Q: What are the target and the starting design?

A: The target is a phage tail protein from Eubacteriales, possibly a single domain of it: MSEKKSELVGRHKRVAYMNTDATGSSPKFERMTNFTTMTNGKNPKEYSRQYVDEIAERADVVGYAPAIEYSFDRYTNNPVHEKIATIHDGEKLGDDAHVEVVVVDFFKKSDKGDKCYATKRTYAVIPDSDGDGTDALVYSGSLKSVSDIEEGYVTETDFTSKTVTYAKGDYAATE

The starting design is a 72-residue minibinder: GAEEEAELEAELQRARQELENYADYIFRLMKNNPNISEEEKEALRQQLRRMRRQIFRIRQRLRRVRRRAAAS

The two are predicted to dock like this:
Amino acid sequence: MSEKKSELVGRHKRVAYMNTDATGSSPKFERMTNFTTMTNGKNPKEYSRQYVDEIAERADVVGYAPAIEYSFDRYTNNPVHEKIATIHDGEKLGDDAHVEVVVVDFFKKSDKGDKCYATKRTYAVIPDSDGDGTDALVYSGSLKSVSDIEEGYVTETDFTSKTVTYAKGDYAATE
Amino acid sequence: GAEEEAELEAELQRARQELENYADYIFRLMKNNPNISEEEKEALRQQLRRMRRQIFRIRQRLRRVRRRAAAS
């Protein structure tokens, strides 16, 4: 019998994407990459293993946590870093510090194989690094859920996708 | 040791919870007062900066404890 639970770590990918649209005109969900930390804010230390930028491996912690701790060194040409850094550096307050995140289960595909299950939430970005100069290139803080979870799907089925197109609805519904 | 590390981790968690609560308070305040003054916004930012500095200091202490444990 195959090991159903062994698939949780290596082969079934849950990946997070953040809406980086700065104009408010249409969402652009970009893969959250190049984080040195992305963990459940309440997990015991022995559960926090770590990962530095895992394209395909760490989204399951993000998708279910009420508060997610993050840390990253600032990269150029990373739109998620830019979105978060703008909130940190501009000291955005209230609604201006909220971001939408879509989490995709690439292992949950529609029968036709053209959709993957996804959820969407809005999080408050809560910077917790003090920007006192020398740490300006290191960003850390937390994401705290401020919305109910919404169920939907994406039309990208490759777990290496850099962006996804999200829609509310049942991923298993016939067209 | 392990006890000191655990105490600092708990202190860090409490400080982060306070920050989250304050961020929540700011959101509700601004939603209920859409014409909040720039002076009031700056006061909110100054409190956030103080809370972040507290978190930074706890992290620095935690790094020192962890370095000592790794060097032993």
């Amino acid at each position: 019998m195959s090991e159903k639970k062994s698939e949780l770590v290596g082969r079934h990918k849950r990946v997070a994407y953040m809406n980086t649209d700065a104009t408010g005109s249409s969402p652009k969900f970009e893969r959250m990459t190049n984080f040195t930390t992305m963990t459940n804010g309440k997990n015991p230390k022995e559960y926090s293993r770590q990962y530095v930028d895992e394209i395909a491996e760490r989204a399951d912690v993000v998708g279910y946590a009420p508060a997610i701790e993050y840390s990253f060194d600032r990269y150029t040409n990373n739109p998620v870093h830019e979105k978060i850094a703008t909130i940190h550096d501009g000291e955005k307050l209230g609604d201006d510090a909220h971001v939408e995140v879509v989490v995709v289960d690439f292992f949950k595909k529609s029968d036709k194989g053209d959709k993957c299950y996804a959820t969407k939430r809005t999080y408050a970005v809560i910077p917790d690094s003090d920007g006192d100069g020398t740490d300006a290139l290191v960003y850390s803080g937390s994401l705290k859920s401020v919305s109910d979870i919404e169920e939907g799907y994406v039309t990208e089925t490759d777990f290496t996708s850099k962006t996804v197109t999200y829609a509310k609805g049942d991923y298993a519904a016939t067209e | 040791g392990a006890e000191e590390e655990a105490e600092l981790e708990a202190e860090l968690q409490r400080a982060r919870q306070e920050l989250e609560n304050y961020a929540d308070y700011i959101f509700r305040l601004m939603k209920n007062n859409p014409n909040i003054s720039e002076e009031e916004k700056e006061a909110l930012r100054q409190q956030l900066r103080r809370m972040r500095r507290q978190i930074f200091r706890i992290r620095q202490r935690l790094r020192r404890v962890r370095r000592r444990a790794a060097a032993s």

Every structure and outcome here is a computed prediction, with nothing measured in an assay.

Q: Where does the binder sit?

A: Its first helix lies across target Ile126, Lys144, Leu93 and Gly94. Its second presents arginines to an acidic stretch formed by target Glu91, Asp128 and Asp130. Changes always refer to the binder.

Q: Arg16, in the first helix, forms salt bridges with target Glu69 and Asp128. Phe56, in the second, grazes target Asp135. Should Arg16→Lys + Phe56→Lys go into the affinity-maturation round?

A: Yes; it is predicted to boost binding and becomes the parent sequence. Lys16 keeps only the Glu69 bridge, and Lys56 brushes target Asp130 and Gly131. Extra positive charge near the acidic loop may help, though neither change is tested alone.

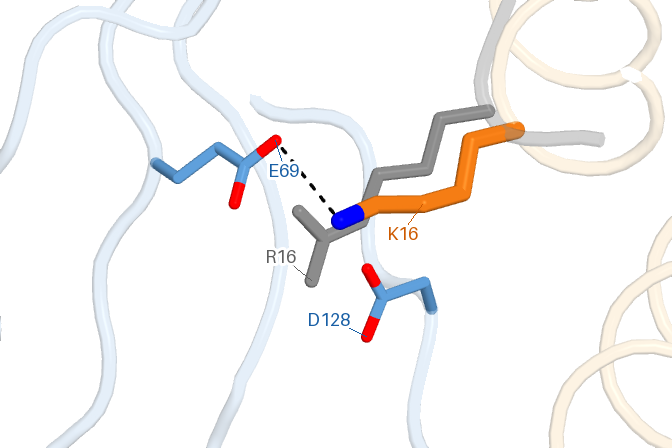
Arg16→Lys beside target Glu69 and Asp128, with the old side chain gray, the new one orange and target residues blue. Each close-up shows one of several predicted models, with close polar atoms joined by dashes; the discussion ignores those that don't recur across predictions.

Q: Lys16 pairs with target Glu69, Glu20 rests against target Ile126 and Lys144, and Ala23 also meets Ile126. Would you keep the Lys16→Ala + Glu20→Lys + Ala23→Asp mutant or drop it?

A: Drop it; predicted binding suffers badly. No reliable pose emerges. Plausibly, it hurts to lose a salt bridge, face target Lys144 with another lysine and push a charge against hydrophobic Ile126.

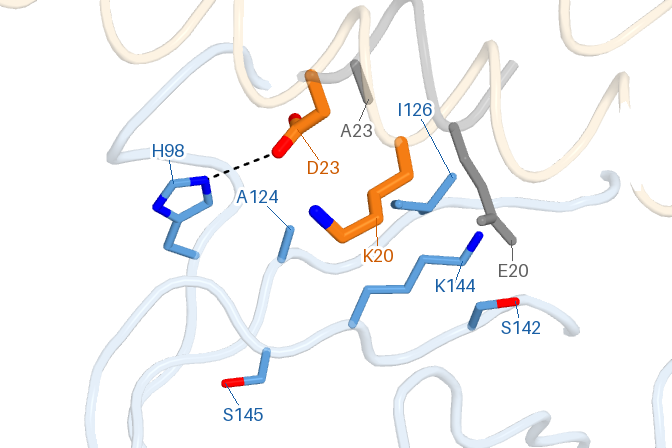
Glu20→Lys and Ala23→Asp near target Ile126 and Lys144.

Q: Arg45 hydrogen-bonds to the backbone of target Glu91 and leans on Leu93. Arg52 bridges to Glu91 and touches target Pro127 and Asp128, while Arg53 has no lasting contact. Assess whether Arg45→Val + Arg52→Glu + Arg53→Ala damages binding.

A: It does; modelled binding falls sharply, and the binder's placement is uncertain. Removing these arginines and adding a carboxylate probably leaves the second helix mismatched with the acidic surface.

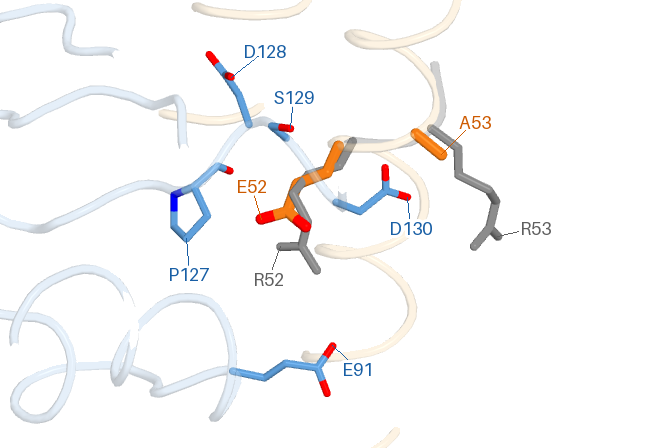
Arg52→Glu and Arg53→Ala, overlaid on the parent's pose near target Glu91, Asp128 and Asp130.

Q: Phe27 sits on target Gly94 and His98, and Ile36, in the connecting loop, has no stable contact. Would ordering Phe27→Trp + Ile36→Val give me a better binder?

A: No, a much worse one is expected. With no dependable pose, contacts cannot show which change is responsible.

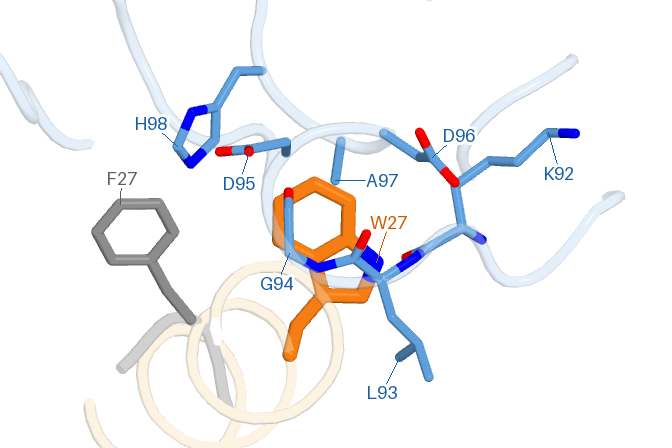
Phe27→Trp, overlaid on the parent's pose near target Gly94 and His98.

Q: Glu20 contacts target Ile126 and Lys144, Arg45 holds target Glu91 and Leu93, and Arg59 pairs with target Asp128. Should Glu20→Phe + Arg45→Val + Arg59→Gln advance?

A: No; it is predicted to undermine binding severely. Phe20 additionally reaches target Ala67, but Val45 lacks the backbone hydrogen bond and Gln59 only skims Asp128 and Ser129. The lost polar anchors likely outweigh any added packing.

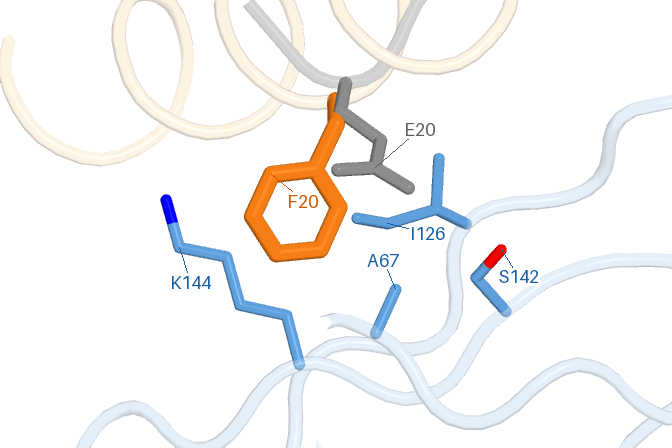
Glu20→Phe among target Ala67, Ile126, Ser142 and Lys144.

Q: With Glu20 still on target Ile126 and Lys144, and Phe27 on target Gly94 and His98, would you keep or drop Glu20→Ile + Phe27→Trp?

A: Drop it; computed binding suffers greatly. The model finds no convincing placement, leaving the cause unclear.

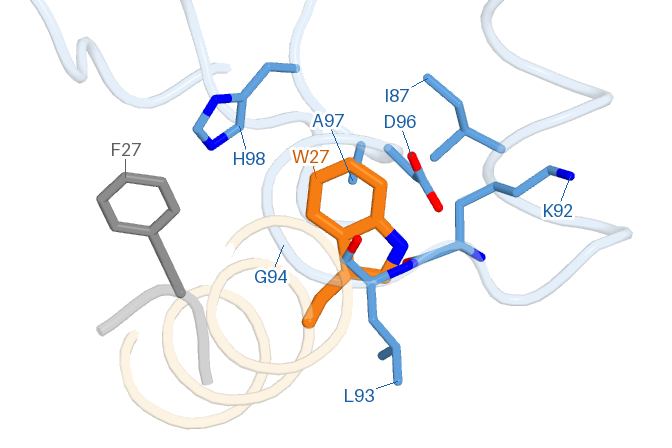
Phe27→Trp, superposed on the parent's pose beside target Leu93, Gly94 and His98.

Q: Glu20 lies against target Ile126 and Lys144, and Arg52 against target Glu91, Pro127 and Asp128. Assess whether Glu20→Asp + Arg52→Val damages binding.

A: It doesn't; predicted binding is about the same, and the parent sequence stays. Asp20 gives up Ile126 but forms a salt bridge with Lys144. Val52 loses the Glu91 bridge and nestles against target Asp128, Ser129 and Asp130. Gains and losses may cancel.

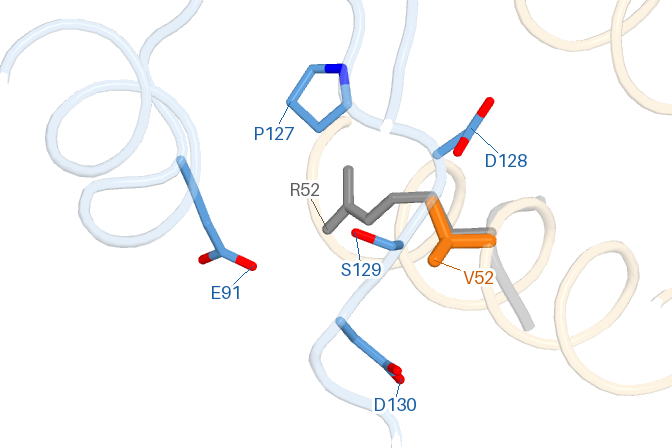
Arg52→Val with target Glu91 and the Pro127 to Asp130 stretch.

Q: Leu48, in the second helix, just reaches target Leu93. Glu20 and Phe27 keep their places on target Ile126 and Gly94. Would ordering Glu20→Ile + Phe27→Trp + Leu48→Met give me a better binder?

A: Yes, a better one by prediction, and it is the new parent sequence. Ile20 covers target Ile126, Ser142 and Lys144. Trp27 retains Gly94 and His98, adds target Val146 and hydrogen-bonds to Asp95, as a phenylalanine side chain cannot. The same pair fares far worse without Met48, so that change makes the difference here. Yet Met48 also only grazes Leu93, and its contacts don't explain the reversal.

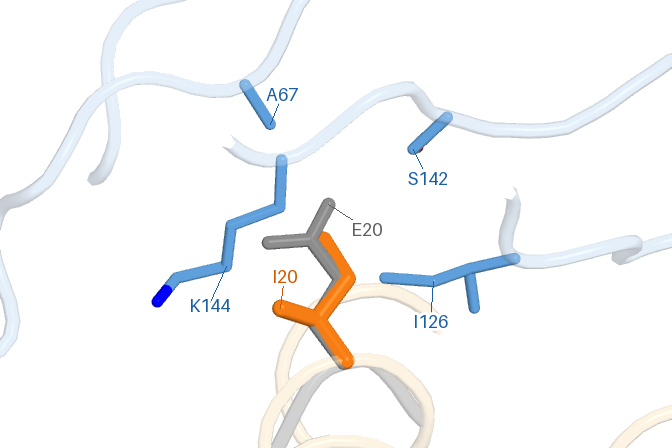
Glu20→Ile near target Ile126, Ser142 and Lys144, with the old binder laid onto the new pose.

Q: Met30 rests on target Leu93, as does Arg45, which also bonds to the Glu91 backbone. Should Met30→Ala + Arg45→Met go forward?

A: No; it is expected to undermine binding heavily. Ala30 falls short of the target, and Met45 keeps the packing without the hydrogen bond. The binder's Lys41 also leaves Leu93, and Arg52 loses its Glu91 bridge, suggesting that this whole patch loosens.

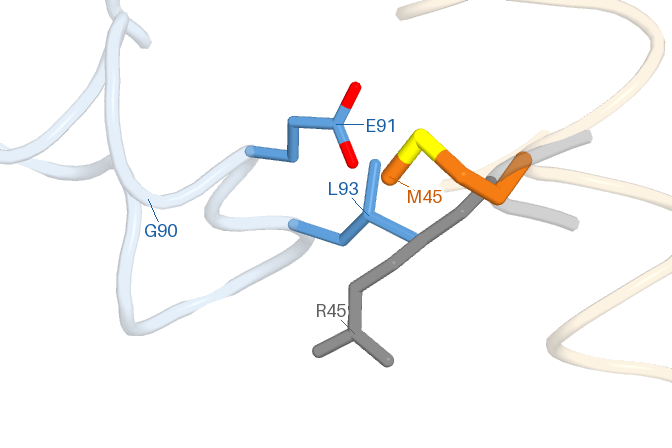
Arg45→Met beside target Gly90, Glu91 and Leu93.

Q: Lys31 has no persistent contact. Arg59 bridges to target Asp128 and hydrogen-bonds to Ser129 and Ser140. Would you keep or drop Lys31→Arg + Arg59→Lys?

A: Either way; modelled binding hardly shifts, so the parent sequence stands. Arg31 stays clear of the target, while Lys59 preserves the Asp128 bridge and Ser140 bond. Either long, positive side chain seems to serve at 59.

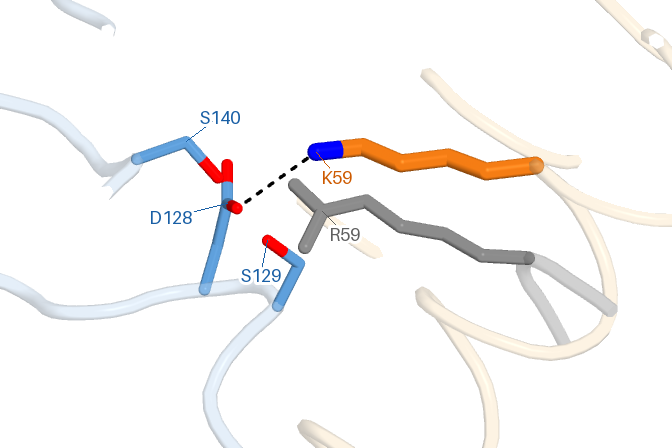
Arg59→Lys with target Asp128, Ser129 and Ser140.

Q: Gln17 makes no regular contact, Ile26 touches target Leu93, and Arg45 engages target Glu91 and Leu93. Assess whether Gln17→His + Ile26→Met + Arg45→Tyr damages binding.

A: It does; predicted binding drops steeply, with no trustworthy pose. Losing Arg45 is a recurring suspect, although the other changes could contribute.

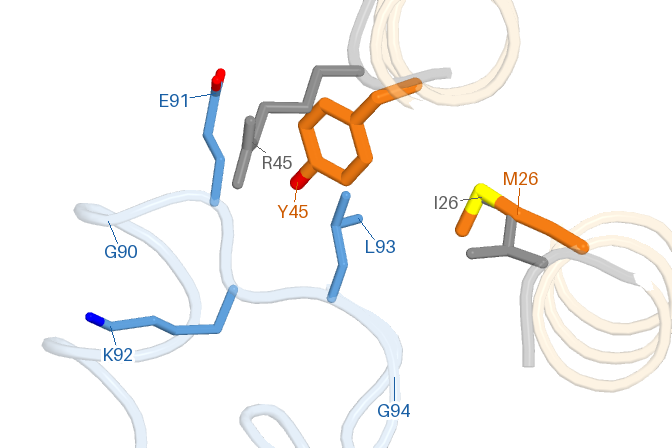
Arg45→Tyr and Ile26→Met around target Glu91, Leu93 and Gly94.

Q: Leu19 lies on target Ile126 and Asp128, and Arg59 holds Asp128, Ser129 and Ser140. Would ordering Leu19→Met + Arg59→Tyr give me a better binder?

A: No, a worse one in the model. Met19 keeps only Ile126, and Tyr59 makes no lasting contact. Taken with the glutamine and lysine mutants, this suggests that Asp128 favors a positive partner.

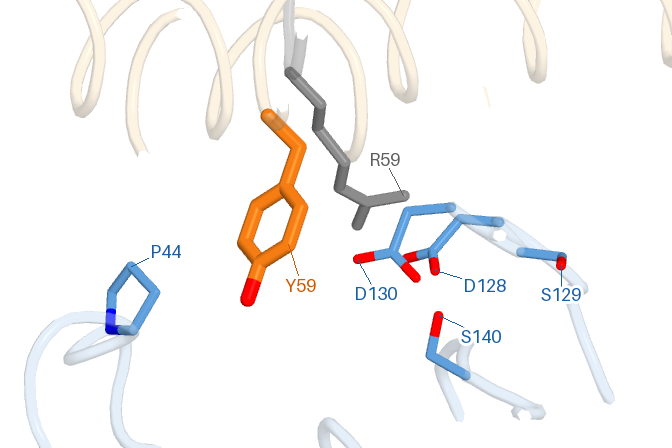
Arg59→Tyr near target Asp128, Ser129 and Ser140.

Q: Ile20 covers target Ile126, Ser142 and Lys144, and Met30 meets target Leu93. Should Ile20→Ala + Met30→Ile enter the maturation round?

A: No; it is predicted to weaken binding. The pose shifts, and although Ile30 still contacts Leu93, Ala20 scarcely reaches Ile126 and Lys144. Alanine is probably too small to cover that strand surface.

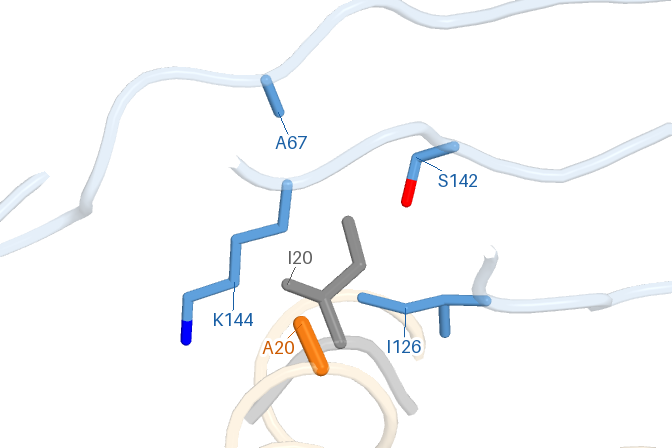
Ile20→Ala among target Ala67, Ile126, Ser142 and Lys144.

Q: Arg52 pairs with target Glu91 and touches Pro127 and Asp128, while Lys56 skims target Asp132. Would you keep or drop Arg52→Trp + Lys56→Arg?

A: Drop it; computed binding suffers markedly. Trp52 gains target Ile126 and a hydrogen bond to the Pro127 backbone but loses the Glu91 bridge, and Arg56 finds no steady partner. The binder's Ile20, Trp27 and Ile55 also shed contacts. Since an earlier mutant tolerates valine at 52, the ring's bulk may matter more than the missing charge.

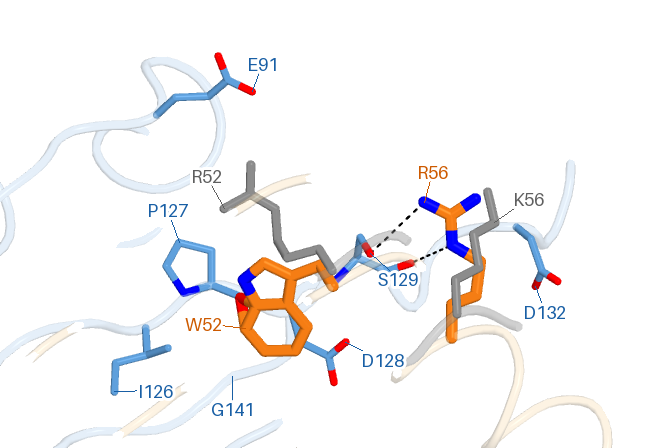
Arg52→Trp and Lys56→Arg near target Glu91, Pro127, Asp128 and Asp132.

Q: Asp24, in the first helix, only brushes target Lys144, and Ile26 sits on target Leu93. Assess whether Asp24→Met + Ile26→Val damages binding.

A: It doesn't; predicted binding improves, and both changes join the parent sequence. Met24 lies against target Lys144 and Val146, and Val26 retains Leu93. Elsewhere, Lys56 gains a salt bridge with target Asp130 and Arg59 a bond to the Asp128 backbone, while Ile55 loses Asp128. Methionine plausibly extends the hydrophobic face, though its effect isn't isolated.

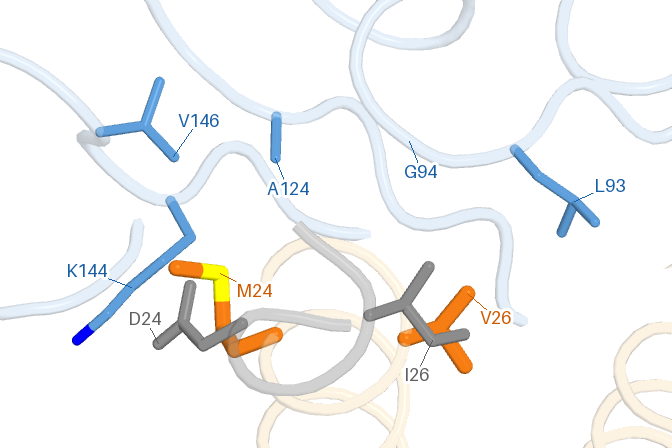
Asp24→Met and Ile26→Val with target Leu93, Lys144 and Val146.

Q: Which design is best overall?

A: That last mutant, which has a confidently modelled interface and is predicted to bind far better than the start. It carries Arg16→Lys + Glu20→Ile + Asp24→Met + Ile26→Val + Phe27→Trp + Leu48→Met + Phe56→Lys.

Its sequence is: GAEEEAELEAELQRAKQELINYAMYVWRLMKNNPNISEEEKEALRQQMRRMRRQIKRIRQRLRRVRRRAAAS

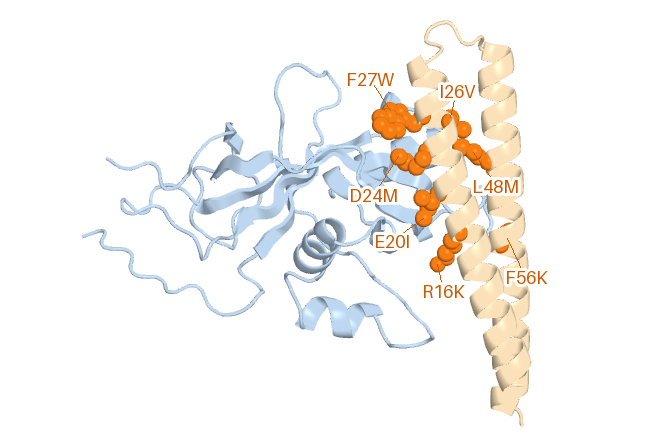
The final complex, with the target pale blue, the binder pale orange and side chains that differ from the start as orange spheres.

Q: What does this target want from a binder?

A: The predictions favor a largely hydrophobic first helix. Leu19, Ile20 and Ala23 cover target Ile126, Met24 and Trp27 reach target Val146, and Val26 and Met30 meet target Leu93. Lys16 adds a salt bridge to target Glu69. The Ile20 and Trp27 pair is favored only alongside Met48.

They also favor a positively charged second helix, with Arg45, Arg49 and Arg52 at target Glu91, Lys56 at target Asp130 and Asp132, and arginine or lysine at 59 for target Asp128.

They argue against replacing Arg45, removing the charge at 59, shrinking 20 or 30 to alanine, and placing an acid at 23 or 52 or a bulky ring at 52. Each warning comes from combined changes, so the individual blame remains an inference.